Student: The target is a bacterial HTH arsR-type domain-containing protein: MGAQLVKDKDSILQRYARVLKVLGNPLRLKIVTALMEKRCRVGKLTDCVNEKLPIISQQIAILRKEGLIEGDRDKNSIKYRIKDRFTKNLIQFVLKELNKENDY

The starting binder is a nanobody, numbered sequentially along its chain: QVQLVESGGGLVQAGGSLRLSCTASGYTGTFDLMAWYRQAPGKERELVAAIDSDGVALYADSVKGRFTISRDNTKNTVSLQMDSLKPEDTAVYYCNAGRFSDNVDIVNNFWGQGTQVTVSS

Where do they meet?

Tutor: Mainly on target helices carrying R18, K21, V22, R28 and a stretch from L53 to K65, beside strand residues G71, R73, I78 and Y80. The site mixes positive charges with hydrophobic patches. Every structure and outcome here, whether gain, loss or tie, is computed rather than measured. Each mutant is compared with the incumbent, the best design so far.

Student: What happens with D52E in CDR2 and D105G in CDR3?

Tutor: The modelled interface deteriorates sharply, with no reliable placement of the binder. D52 forms a salt bridge with target R64, while D105 has no stable contact. Glutamate's extra length or glycine's flexibility might be responsible.

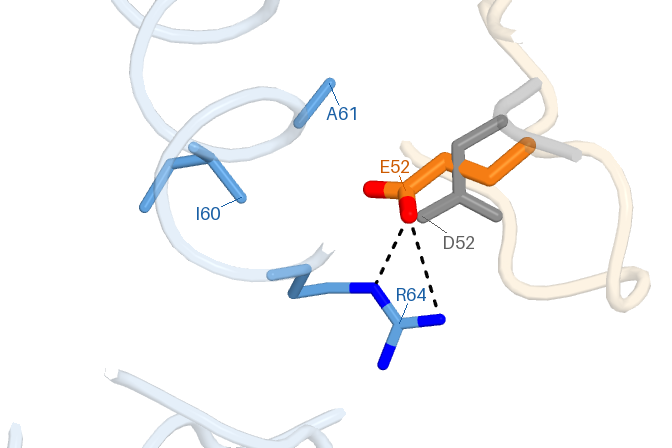
D52E near target I60, A61 and R64, with the old side chain gray, the new one orange and target residues blue. Dashes in these pictures mark polar contacts in a single prediction; the text goes by what most predictions agree on, which may be fewer bonds.

Student: And F100N, in CDR3?

Tutor: It deteriorates severely. F100 rests against target A61, I62 and K65, whereas the mutant has no dependable pose. A polar amide probably suits this largely hydrophobic patch poorly.

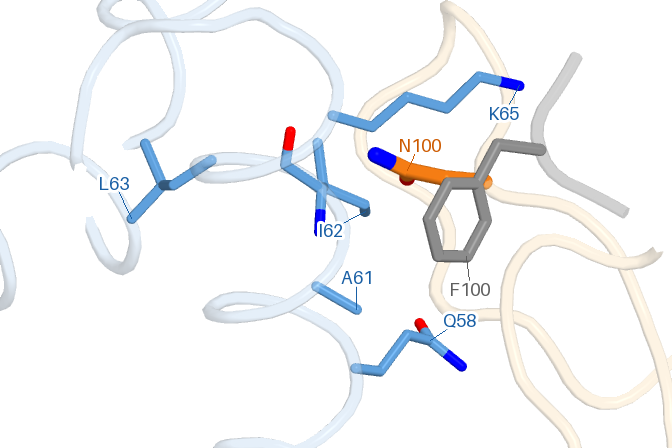
F100N overlaid on the earlier pose, with target Q58, A61, I62, L63 and K65.

Student: What about L58W in CDR2?

Tutor: The modelled interface deteriorates greatly. L58 lies against target L53 and S57. Tryptophan may be too bulky there, though the pose is too uncertain to show a clash.

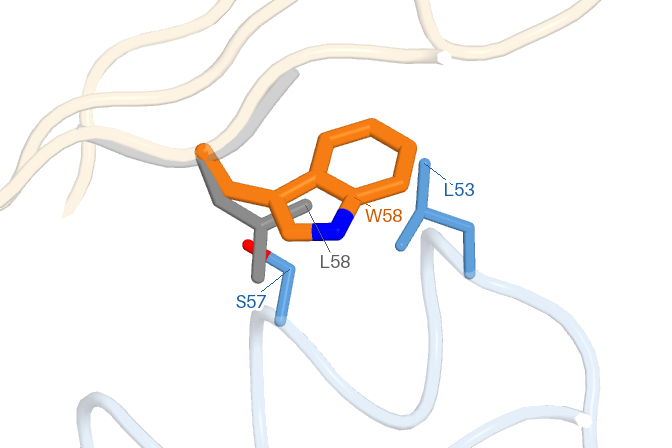
L58W placed on the earlier pose beside target L53 and S57.

Student: Suppose D52G comes with F100A?

Tutor: The modelled interface holds about level, and the incumbent stays. G52 gives up the salt bridge, while A100 still touches target I62 and K65. Binder L33, D54 and V56 gain packing on target S57, R64 and G71 respectively, though V56 leaves R64. These shifts may compensate. In this pairing, neither the bridge nor the aromatic ring is indispensable.

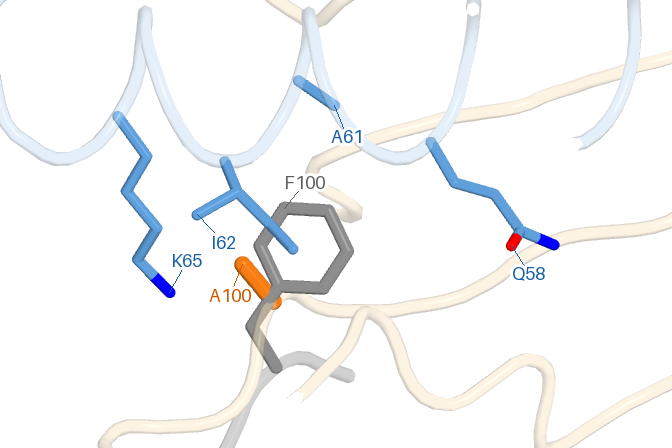
F100A with target Q58, A61, I62 and K65.

Student: How does L58I fare?

Tutor: There is a large deterioration, and no convincing pose. Isoleucine matches leucine's size but branches nearer the backbone. Together with the tryptophan result, this suggests that packing against target L53 and S57 depends on shape as well as hydrophobicity.

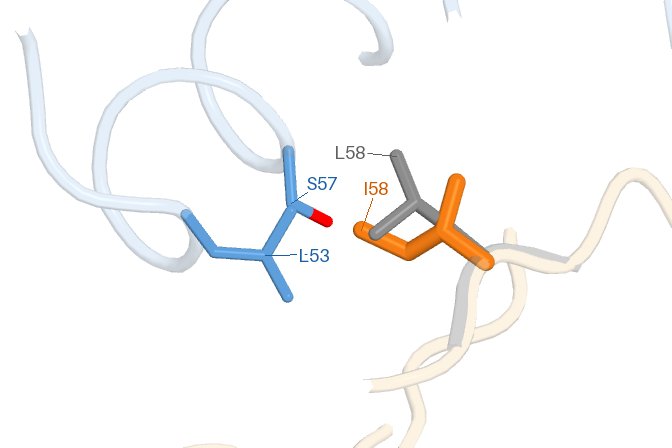
L58I superimposed on the earlier pose, next to target L53 and S57.

Student: And L33W in CDR1, paired with D52S?

Tutor: The modelled interface deteriorates steeply. In the incumbent, L33 touches target Q58 and D52 pairs with R64; the mutant cannot be placed reliably. Since another mutant tolerates losing that bridge, tryptophan's bulk is a plausible culprit, but the substitutions are not separated.

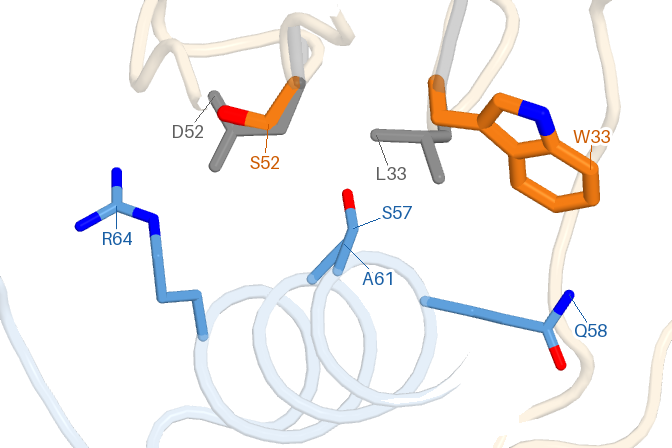
L33W and D52S on the earlier pose, with target S57, Q58, A61 and R64.

Student: What do D52V and D105N do together?

Tutor: The modelled interface deteriorates. V52 trades the salt bridge for packing on target A61 and R64, and N105, like the aspartate, finds no lasting partner. Binder V56 gains target Y80, but L58 loses L53 and F100 loses K65. The new packing apparently falls short of replacing what goes.

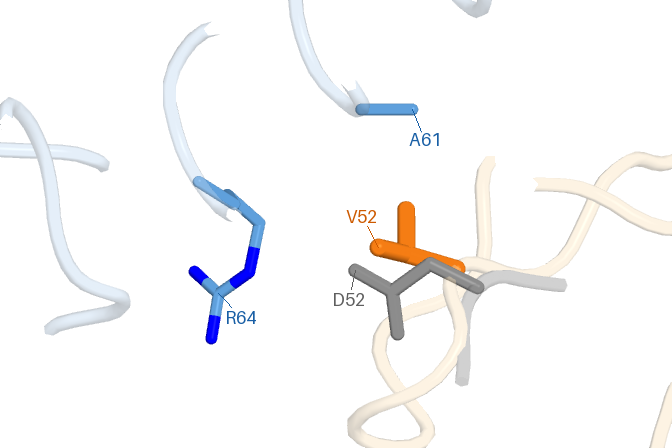
D52V beside target A61 and R64.

Student: How about V56P in CDR2 with D102I in CDR3?

Tutor: A major deterioration follows, leaving the pose unresolved. V56 ordinarily leans on target R64, and D102 makes a backbone hydrogen bond to R18. Proline could distort CDR2, or isoleucine could be unwelcome beside that arginine.

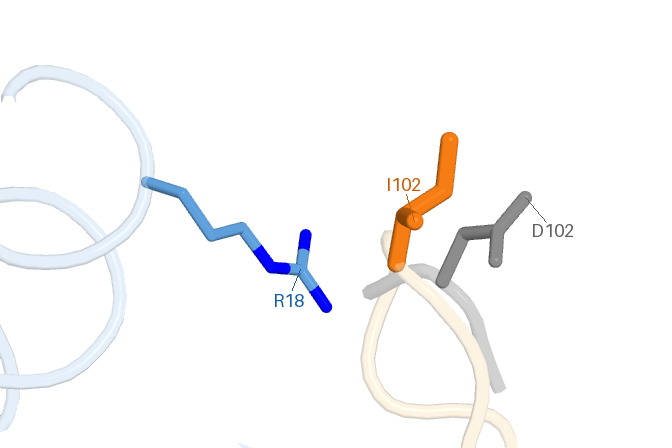
D102I mapped onto the earlier pose near target R18.

Student: And D32S in CDR1 with V104M in CDR3?

Tutor: The modelled interface deteriorates heavily, and no trustworthy pose emerges. D32 packs against target K65 and forms a salt bridge with it, while V104 nestles among V22, R28, I62 and E66. Serine removes the charge and methionine needs more room; either could matter.

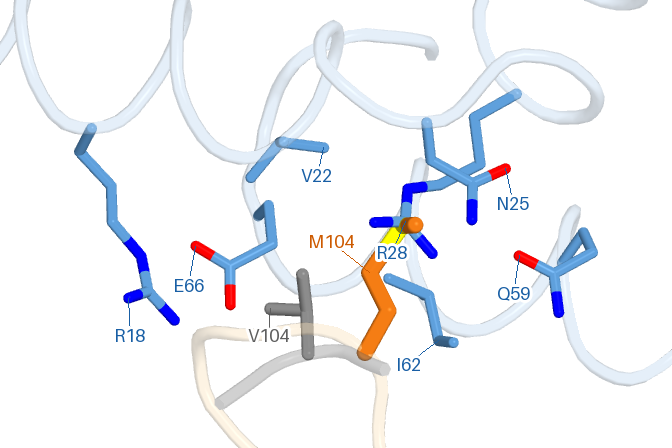
V104M on the earlier pose, amid target R18, V22, N25, R28, Q59, I62 and E66.

Student: What comes of S101N in CDR3?

Tutor: The modelled interface is essentially unchanged, so the substitution is not kept. Both residues only graze target R18, which probably explains why exchanging these polar side chains matters little.

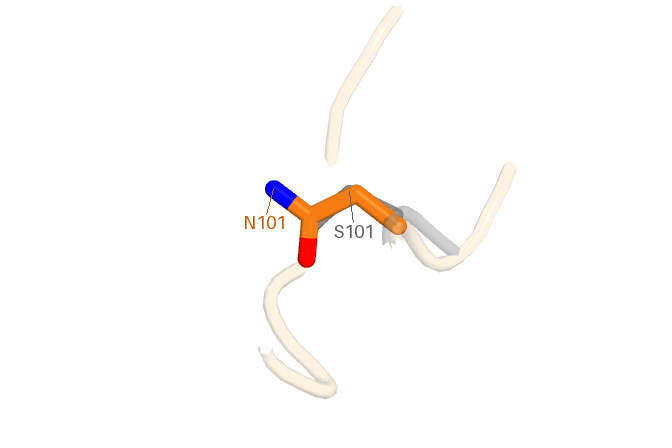
S101N, with no target residue close enough to draw.

Student: What about L33R?

Tutor: It brings a drastic deterioration. Leucine's packing on target Q58 gives way to an uncertain pose. Arginine is longer and adds positive charge facing an already basic site, so size and repulsion are both candidates.

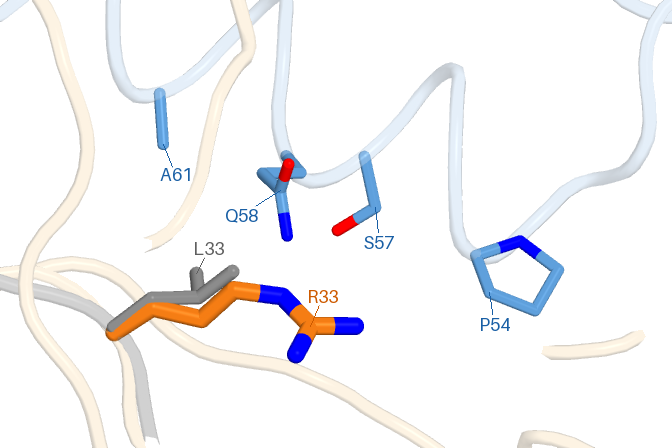
L33R overlaid on the earlier pose, with target P54, S57, Q58 and A61.

Student: And A50L in CDR2?

Tutor: The modelled interface deteriorates. Alanine just brushes target S57, and leucine packs against it, but binder D32 loses its packing on K65 and L58 loses L53. The added bulk may nudge the binder away from other contacts.

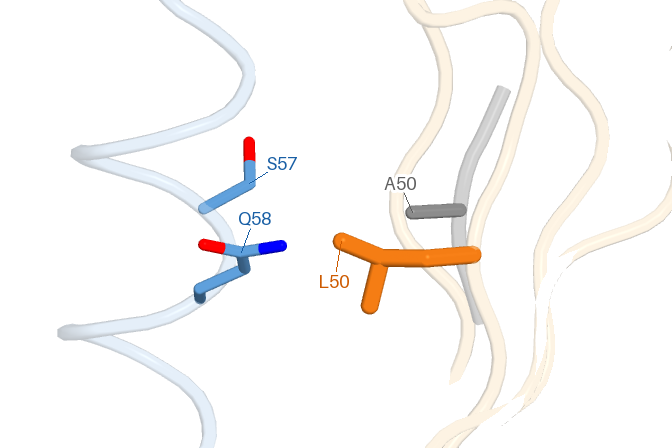
A50L next to target S57 and Q58.

Student: How does D54G in CDR2 turn out?

Tutor: The modelled interface improves, and this mutant becomes the incumbent. D54 has a salt bridge with target R64, which glycine hardly reaches, so the contacts alone don't explain the gain. Perhaps glycine eases the turn while binder D52 satisfies the arginine.

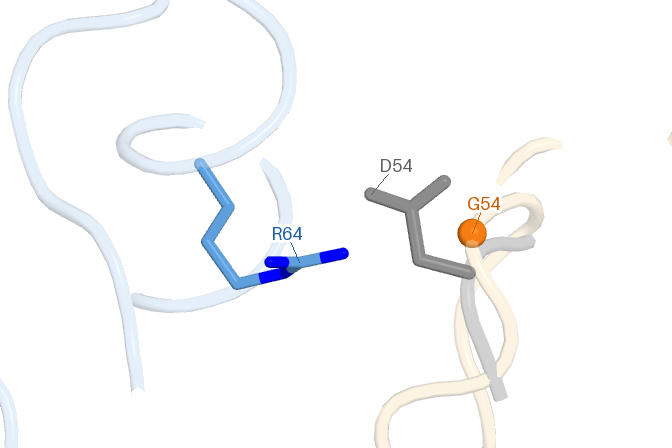
D54G beside target R64.

Student: What if V56M is added, with G98L in CDR3?

Tutor: The modelled interface improves, and both are carried forward. In the incumbent, V56 touches target R64, I78 and Y80; M56 touches R64, G71 and I78. L98 packs on target Q58, where glycine has no regular contact. Binder D105 gains a hydrogen bond to N25 and a salt bridge with R28, while F100 loses K65, and D102 and N103 lose hydrogen bonds to K21. Larger hydrophobic side chains may fill space and resettle CDR3, but neither substitution can take sole credit.

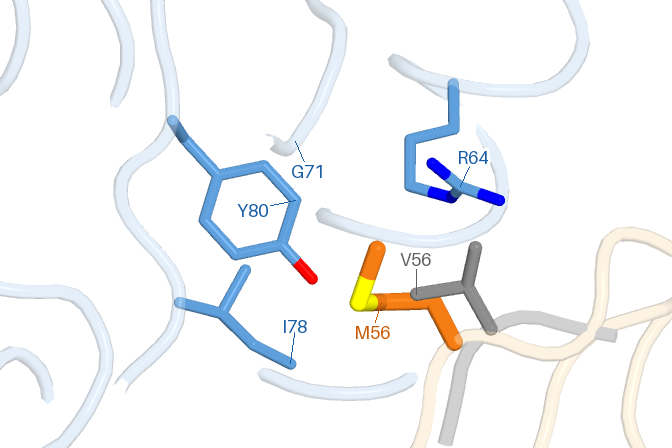
V56M with target R64, G71, I78 and Y80.

Student: And V104P with N109S, both in CDR3?

Tutor: With these the modelled interface improves, giving a new incumbent. V104 packs on target R28 and I62; P104 packs on K21, V22 and R28 and adds a backbone hydrogen bond to R28. Neither residue at 109 has a persistent contact. Proline may hold the loop in a useful shape, although a contribution from serine cannot be excluded.

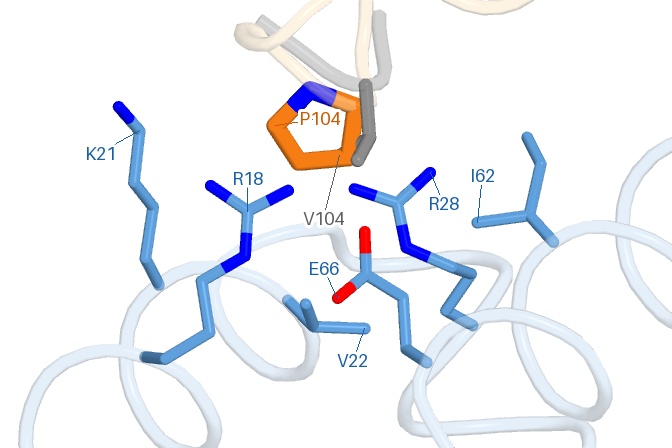
V104P among target R18, K21, V22, R28, I62 and E66.

Student: What about G54S with A57L, in CDR2?

Tutor: The modelled interface deteriorates, so neither is kept. S54 hydrogen-bonds to target R64, which glycine only skims. A57 grazes R73 and I78, and L57 only I78. Binder E44 gains a salt bridge with target K52, but L33 loses Q58 and M56 loses R73. The turn may prefer glycine, or leucine may disturb the packing.

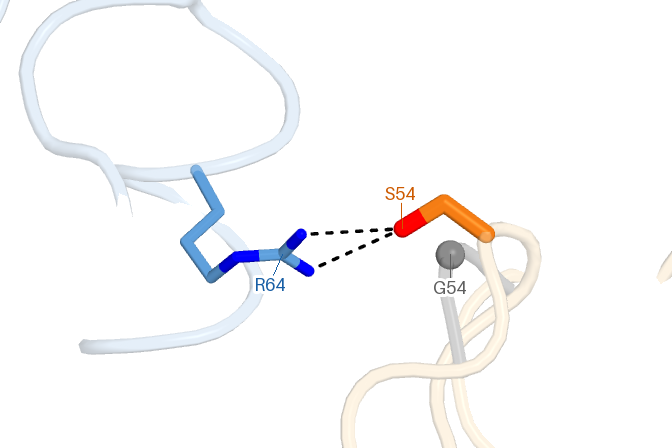
G54S near target R64.

Student: Which design comes out best overall?

Tutor: The one carrying D54G, V56M, G98L, V104P and N109S. Its modelled interface improves greatly over the start and is confidently predicted: QVQLVESGGGLVQAGGSLRLSCTASGYTGTFDLMAWYRQAPGKERELVAAIDSGGMALYADSVKGRFTISRDNTKNTVSLQMDSLKPEDTAVYYCNALRFSDNPDIVNSFWGQGTQVTVSS

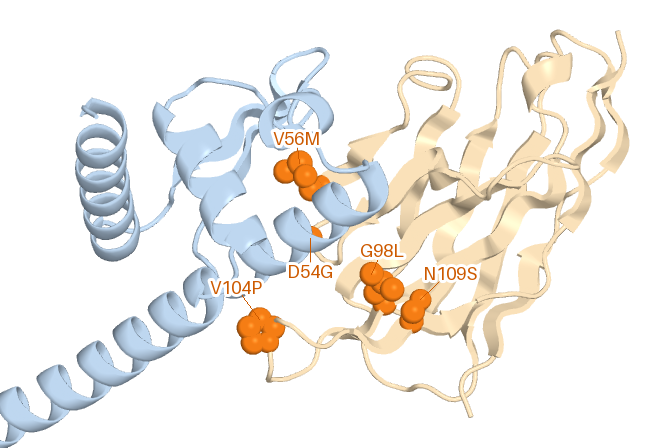
The final complex, with the target pale blue, the binder pale orange and side chains that differ from the start as orange spheres.

Student: So what does this target want from a binder?

Tutor: The predictions favor a hydrophobic center with acidic partners around it. Binder L33, L98 and F100 cover target Q58, A61, I62 and K65. Framework Y37 and L47 cover P54 and L53, with L58 against S57. M56 spreads over R64 and the strand residues, while the G55 backbone bonds to R73.

Binder D32, D52 and D105 pair with target K65, R64 and R28 respectively, and the D102 backbone bonds to R18. Flexible glycine suits position 54, and compact proline at 104 fits against target K21, V22 and R28.

The predictions argue against arginine at 33, leucine at 50, tryptophan or isoleucine at 58, and asparagine at 100. They also caution against chasing individual contacts, since a design can gain one and still deteriorate, or surrender a salt bridge and improve.